A site that mixes greasy side chains, charged groups and exposed backbone poses a chemical problem: a binder has to cover the first while finding partners for the others. Such a site lay across helix, loop and strand in 4-hydroxy-2-oxoglutarate aldolase from Cytobacillus firmus, and the binder was a nanobody of 112 residues. All structures and changes in binding described here were predicted, and none was measured.

Target, possibly one domain of the enzyme: MQAVDFIKAQVIVAVIREATAENIVPIASALYDGGVKVLEVTAETPGVMAMIEKVRVELGDKVLVGAGTVLGPETARAAIMAGSQFIVSPSLNN

Starting nanobody: EVQLVESGGGLVQAGGSLRLSCVASGITIEDEIHAWYRQPPGNERDWVATILEDVTNYADSVKGRFTVSRDNAKNTLYLQMNSLEPEDTATYYCWDQAEDIWGQGTLVTVSS

Predicted structure:
């Protein structure tokens, strides 16, 4: 049954807490070379939006990048505008 | 129970247009993050677009040709696909991030 197996592809997510705008692309590239194609940059990280933008520009189709620990709708909107493809949000109620 | 059901796929000539629908039940799509992905034959699933309220972003390969929208009253997401190319041939899936669920997919075939 190809379709069901197909949908459940295994994905490893790297959660990045200590990167900067200067080193996020090298870090993401190294992760990609190691087979890790999904990146989550925590929203508390200074410069998170710039980092997301850089990953989208420099790595494009190679990686899926999103914002993690998003605690409110305004931050979620900003992250999407910066280029996030997904959001990790433990509480987006209200 | 929570479900997403895609529809609107089919065979279309290059240069043509299609509008895909994703009807949600058991959840409300308002104020939630949703995305469209596609899986070309024999390939991995690729991200197409993400929407939260009125904010959207798109894969570079579809930017300017595809538009994501939603109708909260009908609990439905849409993907308007214009200027279709054979490379757009894929099964298209909608995704609800809050529940981490996918629809069954709808096949789009673009002939040259």

Numbering ran sequentially along each chain, not by an antibody scheme. Each variant was made from, and compared with, the best design so far, called the working design.

The first mutation, p.Gln97Trp, replaced a CDR3 glutamine that packed against target Ile87 and hydrogen-bonded to its backbone. The variant was predicted to bind the target worse. No reliable pose emerged; the bulky indole probably could not reproduce the amide's bond to the strand.

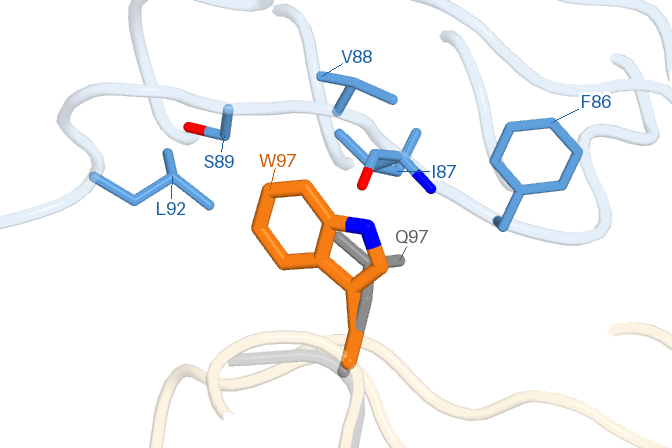
The p.Gln97Trp variant laid onto the earlier pose near target Phe86, Ile87 and Val88, with the old side chain gray, the new one orange and target residues blue. The close-ups each come from a single predicted structure, whose polar contacts are dashed; the text goes by what most predictions agree on, which may be fewer bonds.

Next came p.Leu52Val in CDR2, where leucine lay against Ala76, Arg77 and Ile80 of a target helix. Predicted binding was diminished. The complex could not be modelled with confidence, perhaps because valine fell short of the helix.

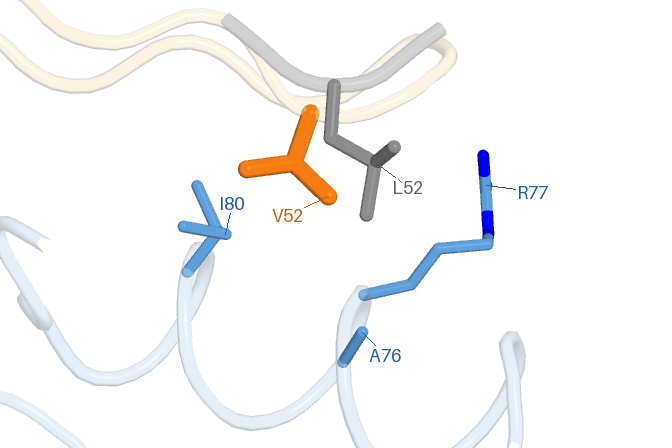
The p.Leu52Val variant laid onto the earlier pose at target Ala76, Arg77 and Ile80.

The mutation p.Asp54Ile removed a CDR2 salt bridge to target Arg77. This variant was expected to bind less avidly than the working design. Its placement was uncertain, and a hydrocarbon may have suited the arginine's charged surroundings poorly.

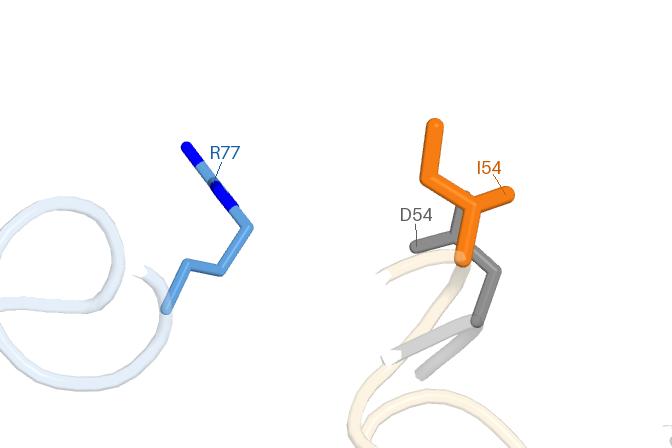
The p.Asp54Ile mutation beside target Arg77.

With p.Leu52Glu, an acid replaced the leucine on target Ala76, Arg77 and Ile80. This made the nanobody a poorer predicted binder. No dependable pose resulted; despite the nearby arginine, the position seemed to call for nonpolar packing.

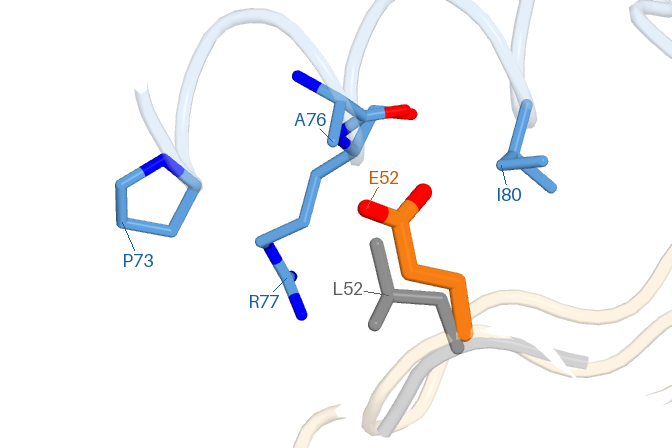
The p.Leu52Glu variant laid onto the earlier pose near target Pro73, Ala76, Arg77 and Ile80.

Two CDR2 mutations, p.Thr50Asn and p.Thr56Tyr, altered a threonine bonded to the backbone of target Gln85 and another that grazed target Ile80. The complex was predicted to form less readily. Its geometry was unresolved, and although the backbone bond may have suffered, neither mutation could be singled out.

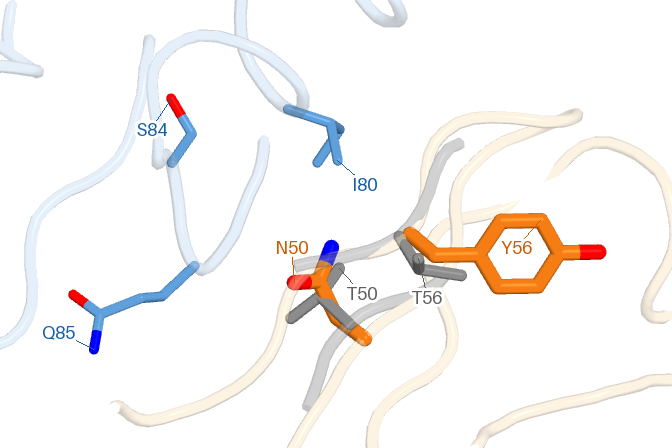
The p.Thr50Asn and p.Thr56Tyr variant laid onto the earlier pose near target Ile80, Ser84 and Gln85.

Another variant combined p.Ile33Phe, at a CDR1 residue resting on target Ile87, with p.Thr56Met, at the light contact with target Ile80. It was computed to bind worse. No convincing pose was found; crowding by the larger side chains was one possible cause.

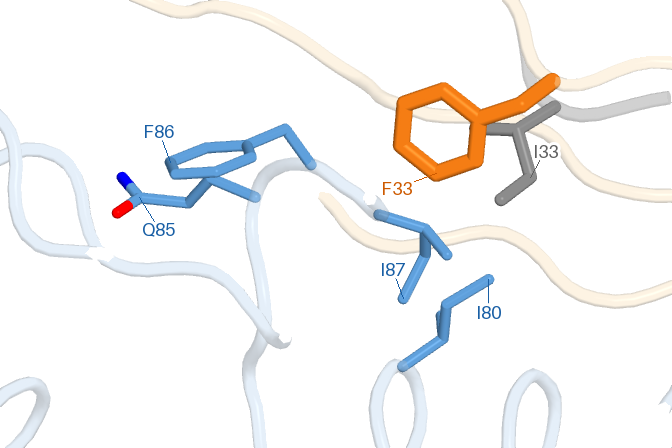
The p.Ile33Phe mutation near target Ile80, Gln85, Phe86 and Ile87.

The pair p.Leu52Glu and p.Asp54His changed both the leucine on the target helix and the aspartate paired with target Arg77. Modelled binding was weakened. The nanobody had no well-defined position, as with glutamate alone, so the histidine's share was unknown.

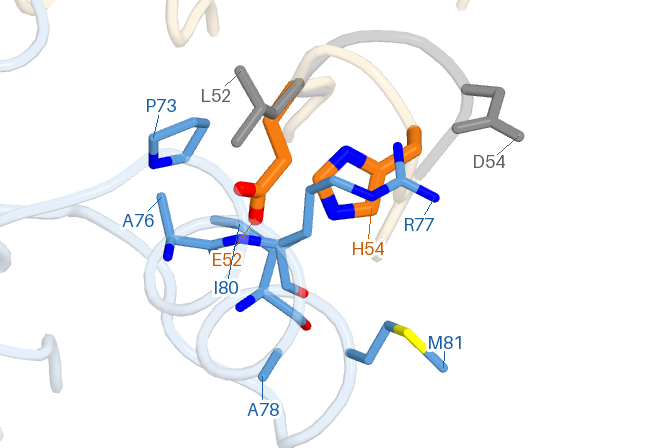
The p.Leu52Glu and p.Asp54His variant laid onto the earlier pose near target Ala76, Arg77, Ile80 and Met81.

The mutation p.Val55Leu enlarged a CDR2 residue packed against target Arg77, Ile80 and Met81, while p.Glu99Asn changed a CDR3 residue with no steady contact. The variant was predicted to bind more avidly and became the working design. Leu55 kept the same partners, Asn99 made no lasting contact, and the backbone of binder Ser61 gained a hydrogen bond to target Asp61. Leucine may have covered the helix more fully, but the removed charge could also have mattered.

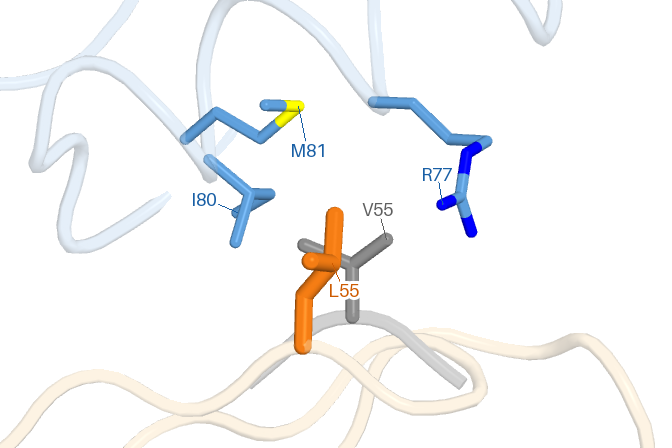
The p.Val55Leu mutation against target Arg77, Ile80 and Met81.

Together, p.Thr50Ile and p.Asp54Gly removed the hydroxyl bonded to the backbone of target Gln85 and the carboxylate paired with target Arg77. They made the nanobody a far poorer predicted binder. No trustworthy pose remained, plausibly because two polar contacts went at once and glycine loosened the loop.

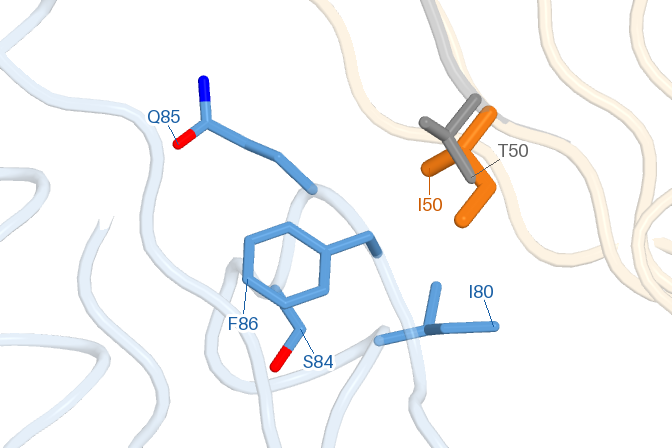
The p.Thr50Ile mutation near target Ile80, Ser84, Gln85 and Phe86.

Next, p.Leu55Lys replaced the leucine on target Arg77, Ile80 and Met81, and p.Asp100Phe replaced a CDR3 aspartate that in this working design touched target Ala3 and Val4 and bonded to the latter's backbone. The complex was expected to form much less readily. Its arrangement was uncertain; lysine may have been repelled by the arginine, and phenylalanine could not supply the aspartate's bond.

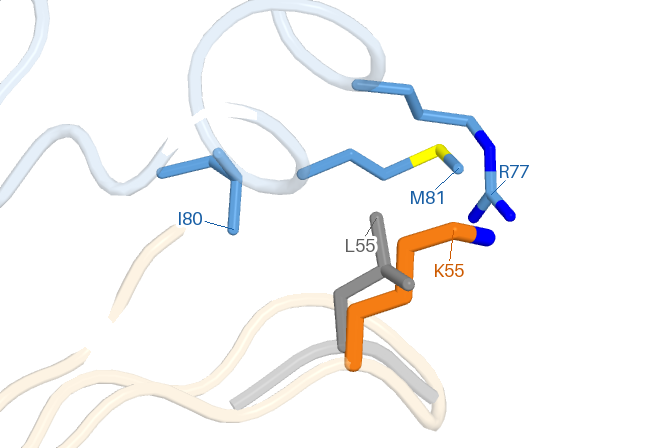
The p.Leu55Lys mutation laid onto the earlier pose at target Arg77, Ile80 and Met81.

The mutations p.Asp54Leu and p.Asn57Pro replaced the acid facing target Arg77 and a CDR2 asparagine that touched target Gly83 and bonded to the backbone of Ile80 and Ser84. The variant was predicted to bind far worse. It yielded no credible pose. Proline lacks hydrogen-bond donors and constrains the chain, a likely cost, though one inseparable from the change at position 54.

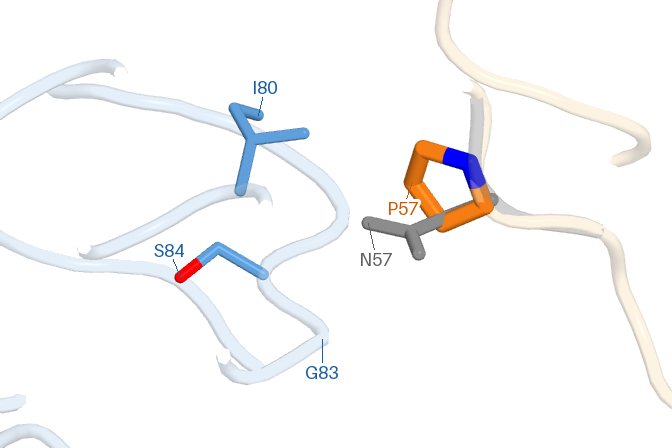
The p.Asn57Pro mutation laid onto the earlier pose near target Ile80, Gly83 and Ser84.

The pair p.Leu52Ile and p.Asp100Phe revisited the contacts with the target helix and with target Ala3 and Val4. Computed binding was greatly diminished. Again the complex was poorly defined. Isoleucine's earlier branching may have fitted badly, but phenylalanine, shared with another much weaker variant, could equally have been responsible.

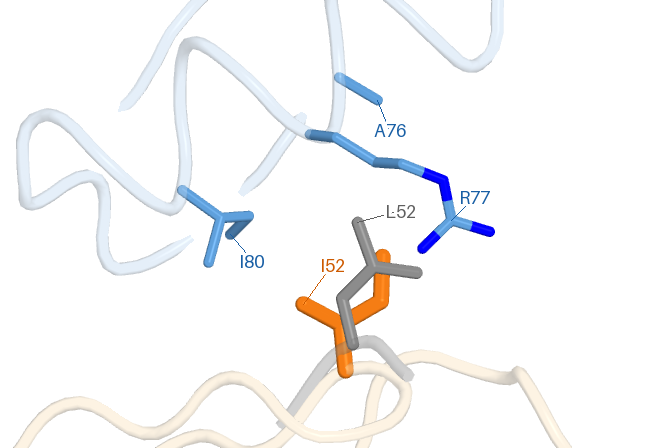
The p.Leu52Ile mutation at target Ala76, Arg77 and Ile80.

The mutation p.Gln97Asn shortened by one methylene the amide that engaged target Ile87. The variant was expected to bind more avidly and became the working design. Asn97 retained both the packing and the backbone bond. Binder Thr50 and Trp95 picked up packing on target Gln85 and Phe86, respectively, while binder Asp60 lost a salt bridge to target Arg56. The shorter amide may have let the nanobody sit closer to the strand.

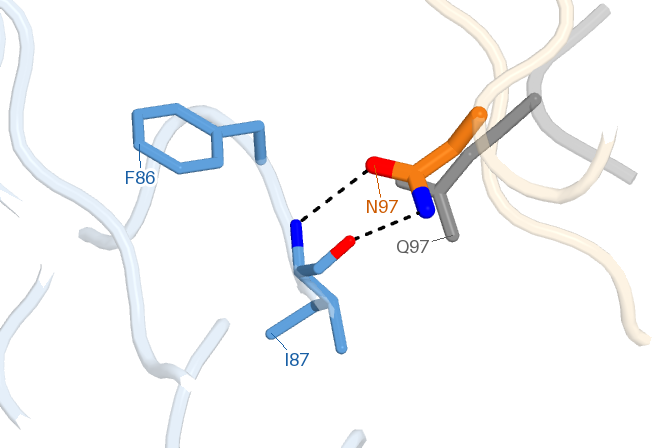
The p.Gln97Asn mutation beside target Phe86 and Ile87.

With p.Ile33Trp, an indole replaced the isoleucine on target Ile87. This made the nanobody a much poorer predicted binder. Trp33 reached target Ala79, Ile80, Ser84, Phe86 and Ile87, but binder Thr50 and Asp60 lost their packing on target Gln85 and Asp61, and binder Tyr58 lost its backbone bond to target Arg56. The ring apparently acted as a wedge, gaining local contact at the expense of the wider fit.

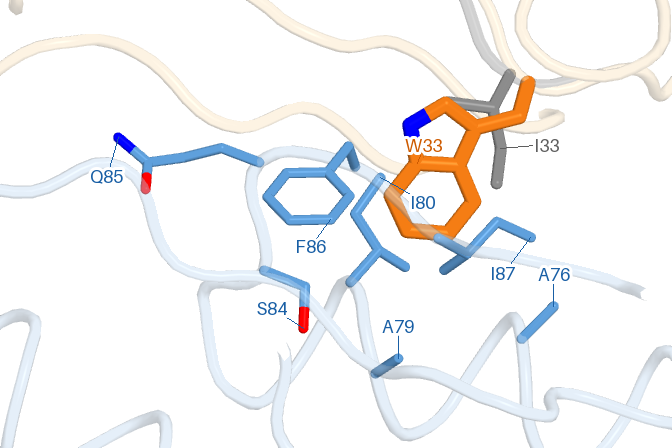
The p.Ile33Trp mutation among target Ala79, Ile80, Ser84, Phe86 and Ile87.

The same isoleucine on target Ile87 underwent p.Ile33Thr, together with p.Asp100Asn at an aspartate that by then only brushed target Lys8. The complex was predicted to form more readily, and this became the working design. Thr33 lightly touched target Ile80 and Ile87, Asn100 had no steady partner, and binder Asp54 lost its salt bridge to target Arg77. These contacts did not explain the gain, and neither mutation was tested alone.

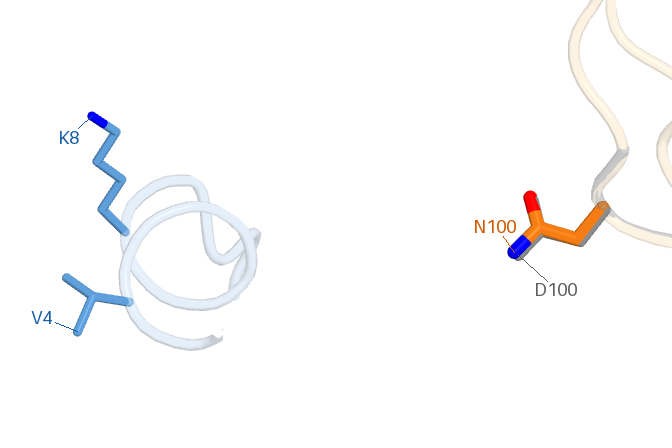
The p.Asp100Asn mutation near target Val4 and Lys8.

The mutation p.Leu55Ile exchanged isomers at the contact with target Arg77, Ile80 and Met81. The variant was modelled to bind worse. The partners were unchanged, suggesting a matter of shape: isoleucine, like the original valine, branches next to the backbone and may have fitted less snugly.

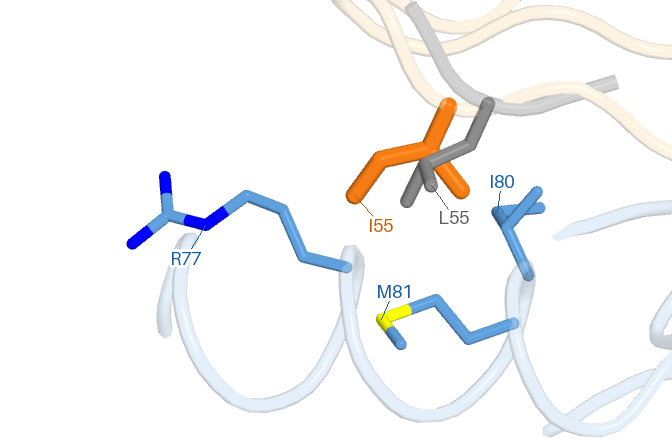
The p.Leu55Ile mutation against target Arg77, Ile80 and Met81.

The mutation p.Glu53Ile replaced a CDR2 glutamate that both packed against target Arg77 and formed a salt bridge with it. Predicted binding was sharply diminished. Ile53 made no stable contact, and binder Thr50 lost its packing on target Gln85. With Asp54 already disengaged, the arginine had probably lost its remaining acidic partner.

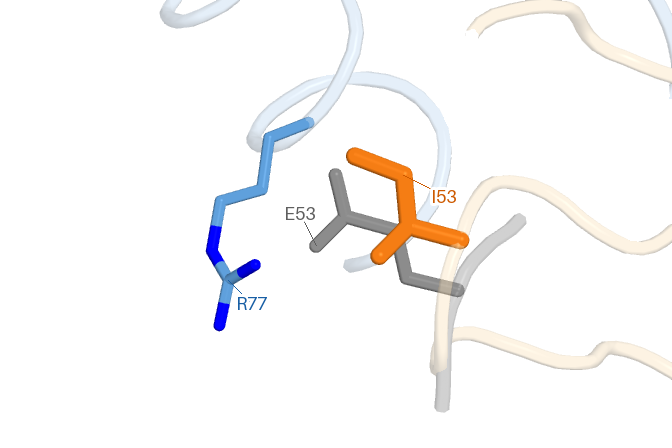
The p.Glu53Ile mutation beside target Arg77.

The best design overall thus carried p.Ile33Thr, p.Val55Leu, p.Gln97Asn, p.Glu99Asn and p.Asp100Asn. It was predicted to bind far better than the starting nanobody, with moderate confidence in the modelled interface.

Final nanobody: EVQLVESGGGLVQAGGSLRLSCVASGITIEDETHAWYRQPPGNERDWVATILEDLTNYADSVKGRFTVSRDNAKNTLYLQMNSLEPEDTATYYCWDNANNIWGQGTLVTVSS

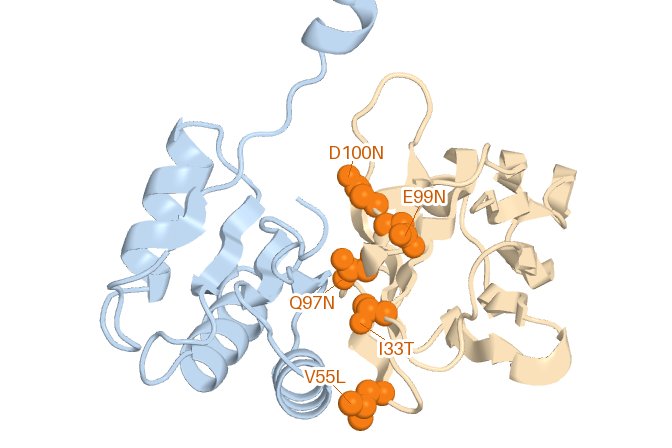
The final complex, with the target pale blue, the binder pale orange and side chains that differ from the start as orange spheres.

Against this target, the predictions favored leucines at binder positions 52 and 55 to cover the helix around Ile80, and an acid at 53 to pair with Arg77. They favored compact polar side chains facing the target's backbone: Thr50 for Gln85, Asn57 for Ile80 and Ser84, and Asn97 for Ile87. Binder Trp47 on target Arg56, Leu64 and Gln85, Trp95 on target Phe86, and Glu44 paired with target Lys37 also carried the interface, as did backbone bonds from binder Tyr58, Asp60 and Ser61, though none of these residues was varied.

The predictions disfavored tryptophan at binder positions 33 and 97, a shorter or acidic residue at 52, and isoleucine at 53, 54 or 55. On evidence from paired mutations only, they also argued against proline at 57, lysine at 55, phenylalanine at 100 and replacing Thr50. Overall, they favored side chains sized to fit the helix and strand over bulk that merely touched more of the target.